An acidic protein surface with little grease on it poses an awkward problem. Its carboxylates are comfortable in water, so a binder that covers them has to offer something in exchange, while small nonpolar side chains provide only so much area to bury. The site here has that character, with aspartates scattered around a short helix and the neighbouring strand and loops. It belongs to an EVE domain-containing protein from Anaplasma, and the sequence may be just one domain of that protein.

Target: MQERRFWLLKSEPADFAWGDMLAVCVTTWDGVKNYQAQGNLKAASVGDFAFFYHAGAEKAIKGIVKVCREFYIPENDRFGCIDVEFHSALKRSISLQEIKSVESLSSMAILKQPRLSVSEVTPAEWDTIIEMSNQ

Starting nanobody: QVQLVETGGGLVQAGGSLRLSCAASGNTSGINNYGWFRQAPGKQRELVAAINEGGITVYADSVKGRFTISRDNTKGSVYLQMNSLKPEDTAVYYCAAYLPPLWGRREKYWGRGTQVTVSS

The two are predicted to dock like this:
């Protein structure tokens, strides 16, 4: 079996919130136009996990989605997308402030590239955030 | 293109019941999913329950066993039966409707909301 990779997906809650993700269960993750973010979508495989992150004023990880369809370009579109499905809520939200306070997370792309809407999370960073959410 | 109107809100004593209705009008034949959300004063809007076109449901933990969502696909209506109401259920309740992706996008519509107030 291929080794699972981990990602972070940013969403504006005014447009598509964690509650919407629960309500629809499966959604196309579209509207990603940055070429680095497109490259990250291309690298995601079915079965990969991603944090669902509320951008804007909230700035917090809310839950976990799973990649259920690999990168594709919809008919008559310039940019591609993936499909994700609801997996689980975090026991508590993890704020960007909390992430900034943890030295082992200091290299995360969400901190180093704040405009990148799709980024990879290392297994160590993933495990750290999951452990934080359990506290 | 889709309009949603909630009815059935009001004032009720703790332990009581209410049934909310949401009537969809416009281009309703394509609606995939409906959801009920609520927003209490000073709090963020949160999911209460959702239902897909096959009748599969999801509920917030705080309402499981007390609330039931259902839908009538021929009328374009969705309902929320709320039993054993508690003061913490006090909120404006909103209906949401989701259409299949158009060009990779999922369209979402909201109703205006209906007030539910549960007194102790």

All structures and binding effects below are model predictions, and none is an experimental result. Residues are numbered sequentially along each chain, without an antibody numbering scheme. A script picks the edits, and each mutant is compared with the parent, meaning the best design so far.

At the start, the binder's Phe37, Leu47 and Ala50 rest on the target helix, at Gly19, Leu22 and Ala23. Asn33 in CDR1 adds a hydrogen bond, and CDR3 supplies the other contacts.

## Arg105 to Asp

The binder's Arg105, in CDR3, hydrogen-bonds through its backbone to the target's Asp30. Changing it to Asp is predicted to impair binding severely, and the mutant has no reliable docked position. A backbone bond could in principle survive the swap, so the likely trouble is a negative charge placed beside another carboxylate.

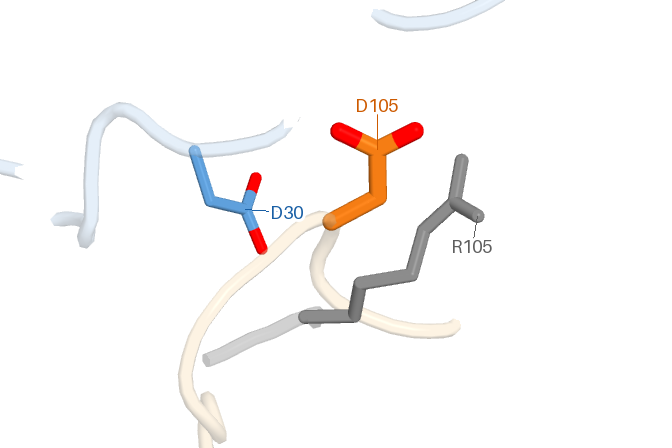
Arg105 to Asp near the target's Asp30, with the old side chain in gray, the new one in orange and target residues in blue. Here and below, any dashes link polar atoms that lie close in one sampled model; a bond that most other predictions lack is treated as absent in the text.

## Arg106 to Met

Next door in CDR3, Arg106 only grazes the target's Thr27. Met in its place is predicted to be harmless, though no better. It settles against the target's Val24, while the binder's Leu47 reaches Gly19 and its Arg105 forms a salt bridge with Asp30. These additions bring no net gain, and the parent stays.

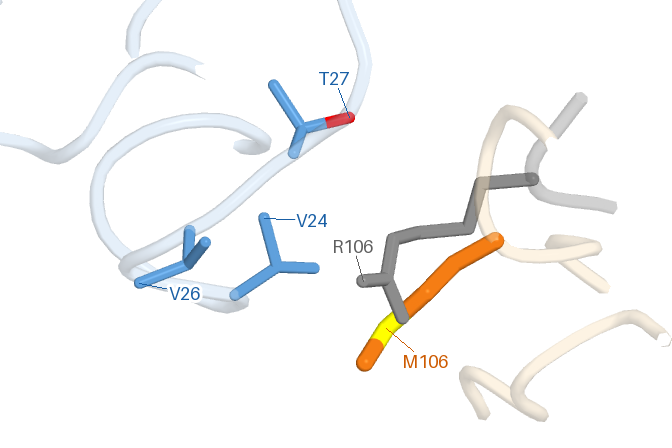
Arg106 to Met, with the target's Val24, Val26 and Thr27.

## Gly30 to Ser, Asn32 to Asp, Trp103 to Gly, Lys108 to Arg

The binder's Gly30 and Asn32, in CDR1, have no lasting contact with the target. In CDR3, Trp103 lies against the target's Glu75, Asn76 and Asp77 and bonds to the Asn76 backbone, while Lys108 leans on Asp20 and forms a salt bridge with it.

Together the four edits are predicted to improve binding, and all pass into the new parent. Ser30 and Asp32 stay clear of the target, and Gly103 merely brushes its Pro74. Arg108 keeps the hold on Asp20 and adds hydrogen bonds to the backbone of Ala14 and Asp15, while the binder's Arg105 gains a salt bridge to Asp30. Arginine's broad guanidinium group can serve more partners than lysine's amine, which may help, but this mutant cannot apportion the credit.

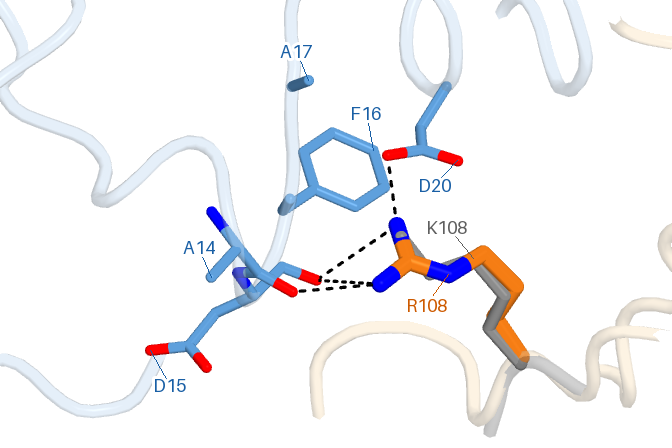
Lys108 to Arg, with the target's Ala14, Asp15 and Asp20.

## Pro100 to Phe

Pro100 sits in the binder's CDR3 without a regular partner. With Phe here, the mutant ranks level with the parent and is set aside. The ring meets the target's Val24, but the binder's Arg106, which in this parent touches Val24 and bonds to the Val26 backbone, gives up both for Phe16. Arg105 also loses its backbone bond to the target's Asp30. The gains and losses seem to cancel.

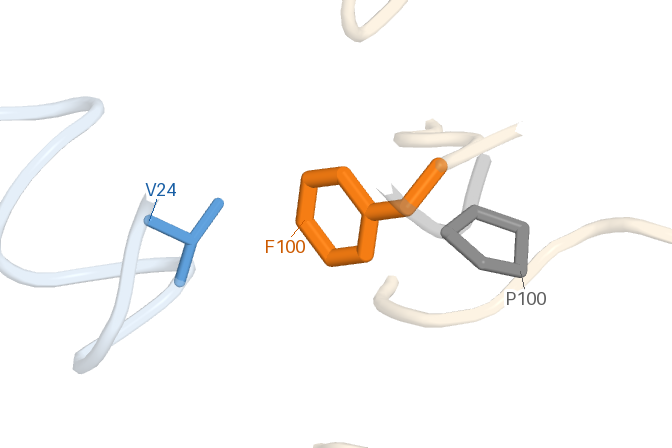
Pro100 to Phe, with the target's Val24.

## Tyr98 to Ile, Pro101 to Val, Gly104 to Thr, Arg105 to Tyr

All four positions are in CDR3. Tyr98 hydrogen-bonds to the target's Asp20 and lies across Asp20, Ala23 and Val24. Pro101 skims the target's Thr28, Gly104 skims Thr28 and Asp30, and Arg105 holds Asp30 by backbone bond and salt bridge.

This mutant ranks far lower, with no convincing complex. It removes side chains that engage two different aspartates and may reshape the loop too, so no single edit can be blamed.

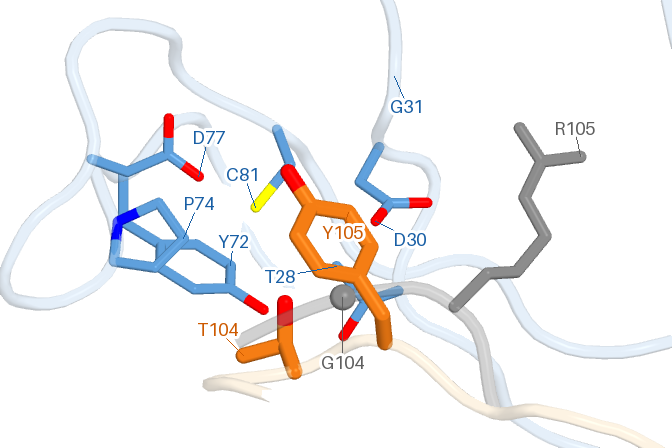
Arg105 to Tyr and Gly104 to Thr, with target residues including Thr28 and Asp30.

## Glu53 to Arg

Glu53, in the binder's CDR2, makes no consistent contact. Reversing its charge with Arg is predicted to leave binding about the same, and the edit is not kept. Arg53 finds no partner either, and the binder's Arg106 loses its bond to the Val26 backbone. Positive charge seems to earn nothing this far from the target's acids.

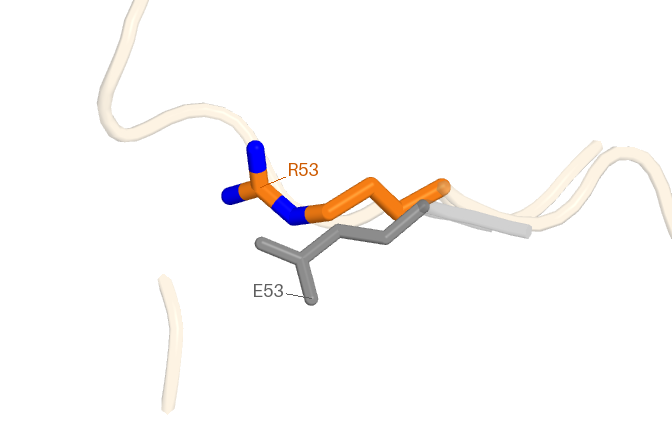
Close-up of Glu53 to Arg, with no target residue near enough to draw.

## Tyr98 to Phe

This edit keeps the binder's ring, which covers the target's Asp20, Ala23 and Val24, and removes the hydroxyl that bonds to Asp20. It is predicted to be very harmful, and no dependable pose remains. Since only an oxygen has gone, the hydrogen bond looks essential. Phe would cover part of a carboxylate without compensating it for the water displaced.

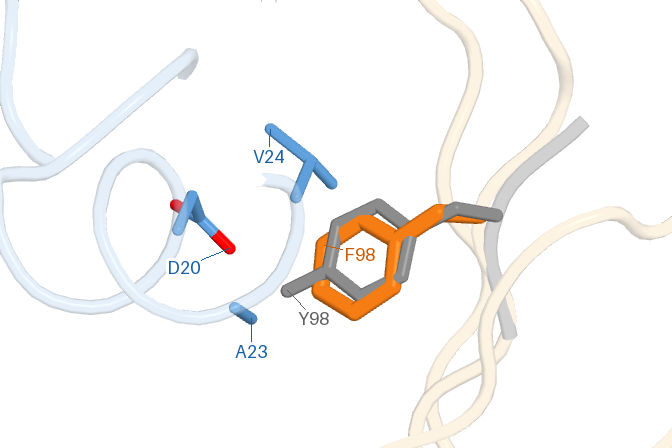
Tyr98 to Phe, with the target's Asp20, Ala23 and Val24.

## Ile56 to Gly

The binder's Ile56 is a CDR2 residue with no persistent target contact. Trimming it to Gly is predicted to be helpful, and the mutant becomes the parent. Gly56 stays off the target too, so contacts do not explain the gain. Extra backbone freedom in CDR2 is one possibility.

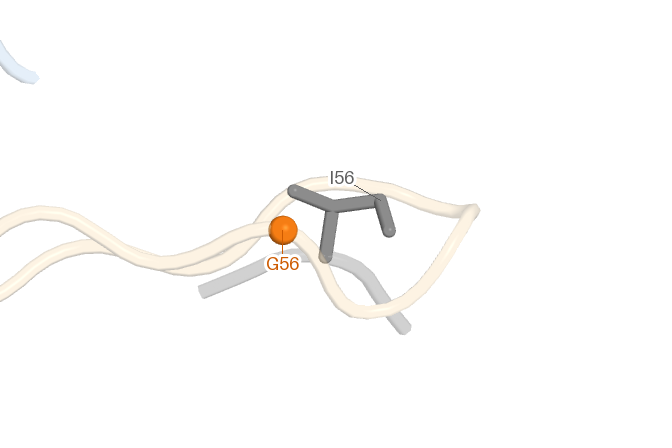
Close-up of Ile56 to Gly, with no target residue within drawing range.

## Tyr98 to Phe, alongside Gly56

In the new parent, Tyr98 still bonds to the target's Asp20 and rests on the helix. Phe again ranks far lower and yields no trustworthy pose. Whatever Gly56 contributes, it apparently cannot stand in for the hydroxyl.

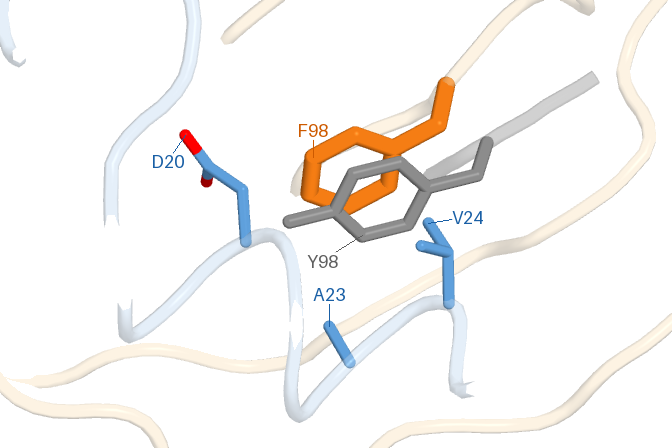
Tyr98 to Phe beside the target's Asp20, Ala23 and Val24.

## Arg106 to Leu

The binder's Arg106 lies on the target's Val24 and hydrogen-bonds to the backbone of Val26. Leu here is predicted to impair binding, so Arg stays. The new side chain touches the target's Phe16 and makes neither old contact. Met was tolerated in an earlier parent, so charge need not be the issue. A long, flexible chain may simply fit here better than a short, branched one.

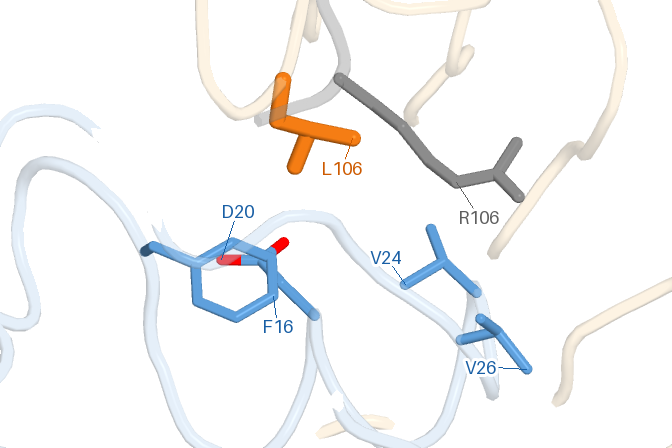
Arg106 to Leu, with the target's Phe16, Val24 and Val26.

## Gly103 to Trp

Gly103 makes only glancing contact with the target's Asp30 and Pro74, and this edit restores the binder's original Trp. The mutant ranks lower and is dropped. The indole fails to recover its old place on the target's Glu75 to Asp77 and finds no other. The loop in its present form seems to prefer glycine's small size or flexibility.

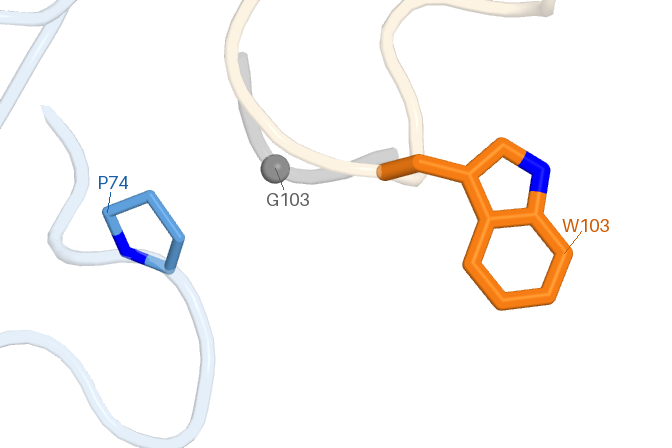
Gly103 to Trp, with the target's Pro74.

## Gly54 to Ala

Gly54 is another binder CDR2 residue without a stable contact. Adding a methyl group is predicted to be harmless but brings no benefit, and the parent is unchanged. Ala54 also stays away from the target, which probably explains the indifference.

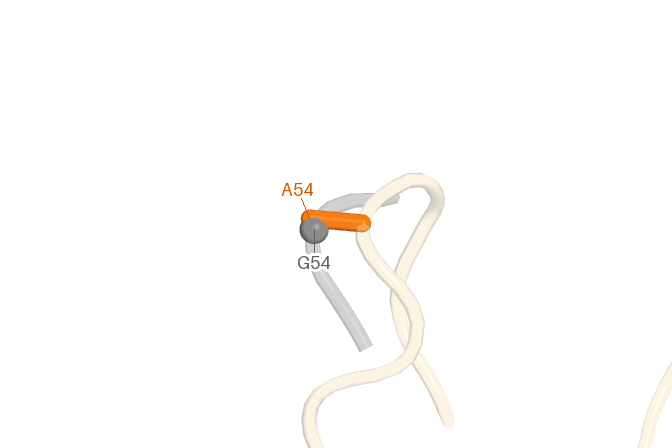
Close-up of Gly54 to Ala, with no target residue close enough to show.

## Arg108 to Thr

The binder's Arg108 presses against the target's Asp20 and pairs with its charge. With Thr, predicted binding falls sharply and the complex has no well-defined arrangement. Thr is polar, but it is neutral and probably too short to reach the carboxylate.

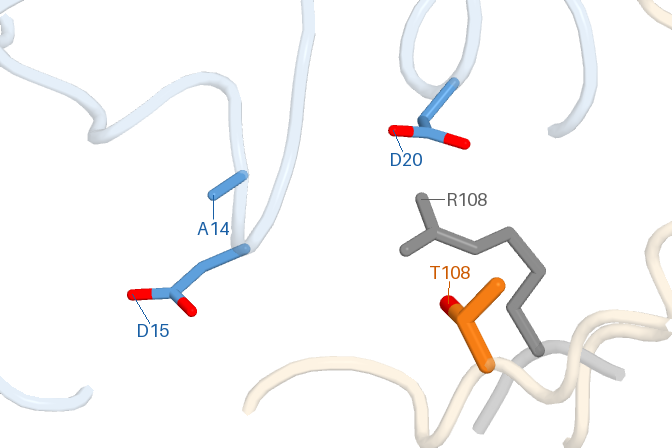
Arg108 to Thr, with the target's Ala14, Asp15 and Asp20.

## Asn33 to Ser, Tyr98 to Gln, Gly103 to Ala, Gly104 to Met

The binder's Asn33 hydrogen-bonds to the backbone of the target's Ala23, and Tyr98 occupies its usual place over Asp20. The two glycines make light contact, Gly103 with the target's Asp30 and Pro74, and Gly104 with Thr28 and Asp30.

The combination is predicted to be very harmful and gives no credible pose. Losing Tyr98 could be enough, given the Phe mutants, but the other edits cannot be judged separately.

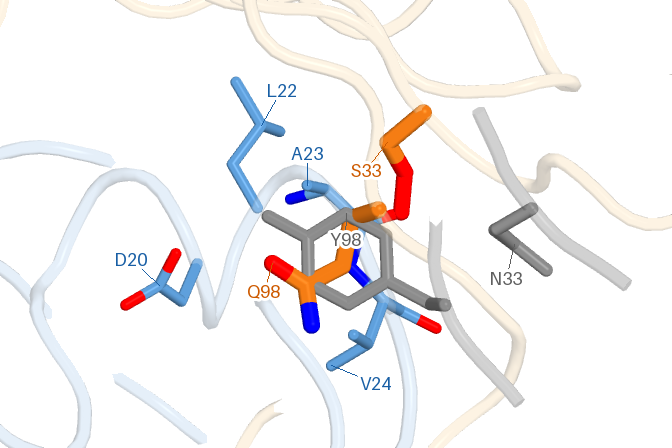
Tyr98 to Gln and Asn33 to Ser, with the target's Asp20, Leu22, Ala23 and Val24.

## Asn33 to Asp

Here the binder's Asn33, bonded to the target's Ala23 backbone, changes alone to an acid of nearly the same shape. The mutant ranks lower, and Asn stays. Asp33 loses the bond and just brushes the target's Val24. A likely reason is that an amide can donate a hydrogen to a backbone carbonyl, whereas a carboxylate cannot.

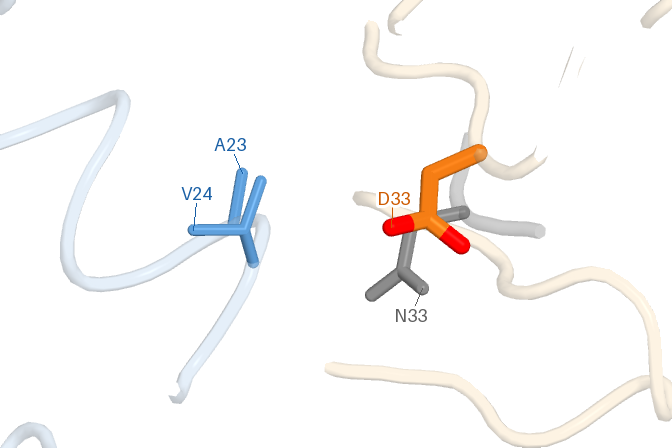
Asn33 to Asp, with the target's Ala23 and Val24.

## Arg108 to Ile

This time the binder's Arg108, the salt-bridge partner of the target's Asp20, becomes hydrophobic. The edit is predicted to impair binding greatly. Ile108 still touches Asp20 but has no charge to offer it. Taken with Thr, this suggests that the position needs a long, positive side chain.

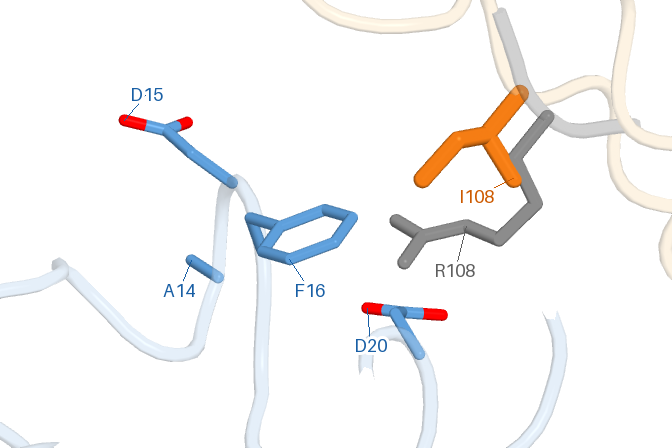
Arg108 to Ile, with the target's Ala14, Asp15, Phe16 and Asp20.

## Tyr98 to Ile

Ile replaces both the ring that the binder lays on the target's Ala23 and Val24 and the hydroxyl it offers Asp20. The mutant ranks far lower, without a reliable docking geometry. As with Phe, a purely nonpolar side chain seems unable to do tyrosine's job. This edit alone could account for the poor showing of the earlier mutant that included it.

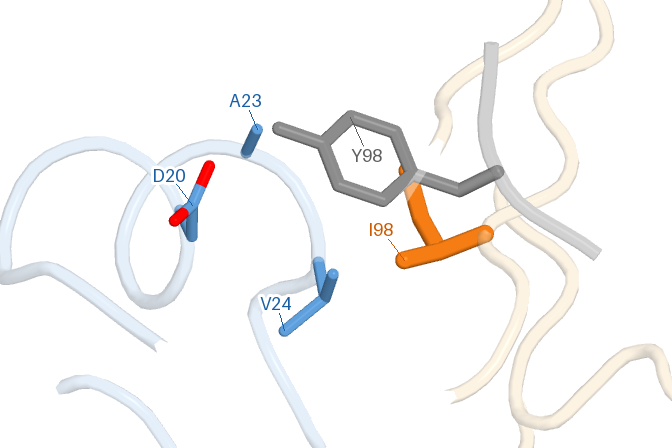
Tyr98 to Ile, with the target's Asp20, Ala23 and Val24.

## Gly104 to Leu

Gly104, in the binder's CDR3, hardly touches the target's Thr28 and Asp30. Giving it a Leu side chain is predicted to improve binding, and the edit is kept.

Leu104 nestles against the target's Phe16 and Trp29, and its backbone bonds to Asp30. The loop rearranges, with the binder's Leu102 now resting on the target's Thr27 and Gly103 bonding to that residue through its backbone. Arg105 gives up its backbone bond to Asp30, and Arg106 releases Val24 and Val26. Burying leucine against aromatic side chains plausibly outweighs those losses. Thr and Met appeared here only in mutants that also lacked Tyr98, so they say little about this spot.

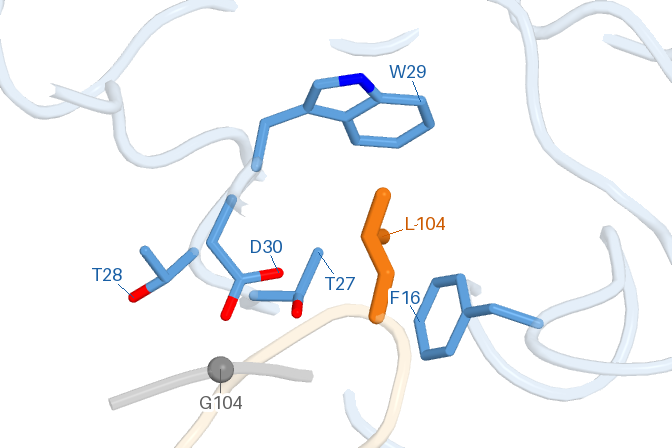
Gly104 to Leu, with the target's Phe16, Thr27, Trp29 and Asp30.

## What this target wants

The Leu104 mutant is the best design overall. It ranks far higher than the start, and its interface is predicted with confidence. It carries Ser30, Asp32, Gly56, Gly103, Leu104 and Arg108.

Final nanobody: QVQLVETGGGLVQAGGSLRLSCAASGNTSSIDNYGWFRQAPGKQRELVAAINEGGGTVYADSVKGRFTISRDNTKGSVYLQMNSLKPEDTAVYYCAAYLPPLGLRRERYWGRGTQVTVSS

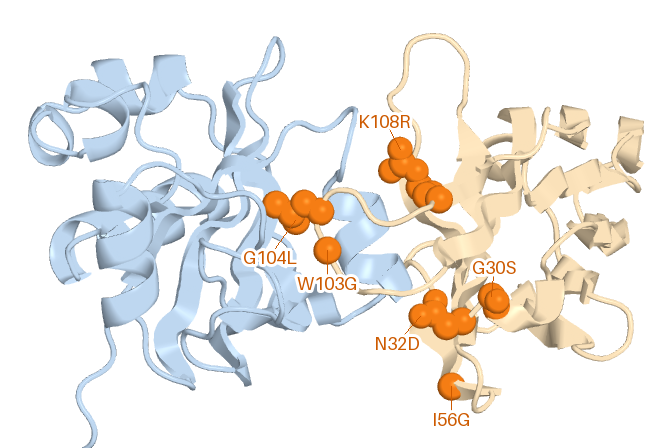
The final complex, with the target in pale blue, the binder in pale orange and side chains that differ from the start as orange spheres.

Above all, the predictions favor satisfying the target's Asp20, with the Tyr98 hydroxyl and a long positive side chain at binder position 108. In the final design that is Arg, which also bonds to the backbone of the target's Ala14 and Asp15. Around this core, the binder's Asn33 bonds to the Ala23 backbone, and Phe37, Leu47, Ala50 and Val58 cover the helix. At the edges, its Gln44 bonds to the target's Glu58, and Arg105 ends up paired with Asp15.

The models also favor Leu at binder position 104, against the target's Phe16 and Trp29, and Gly at 103 and 56, though the benefit at 56 is unexplained. They disfavor acids at 33 and 105, Trp at 103 in the revised loop, and Leu at 106. Most consistently, they argue against replacing Tyr98 or removing the charge at 108, since a binder that covers Asp20 appears to need to give it polar partners.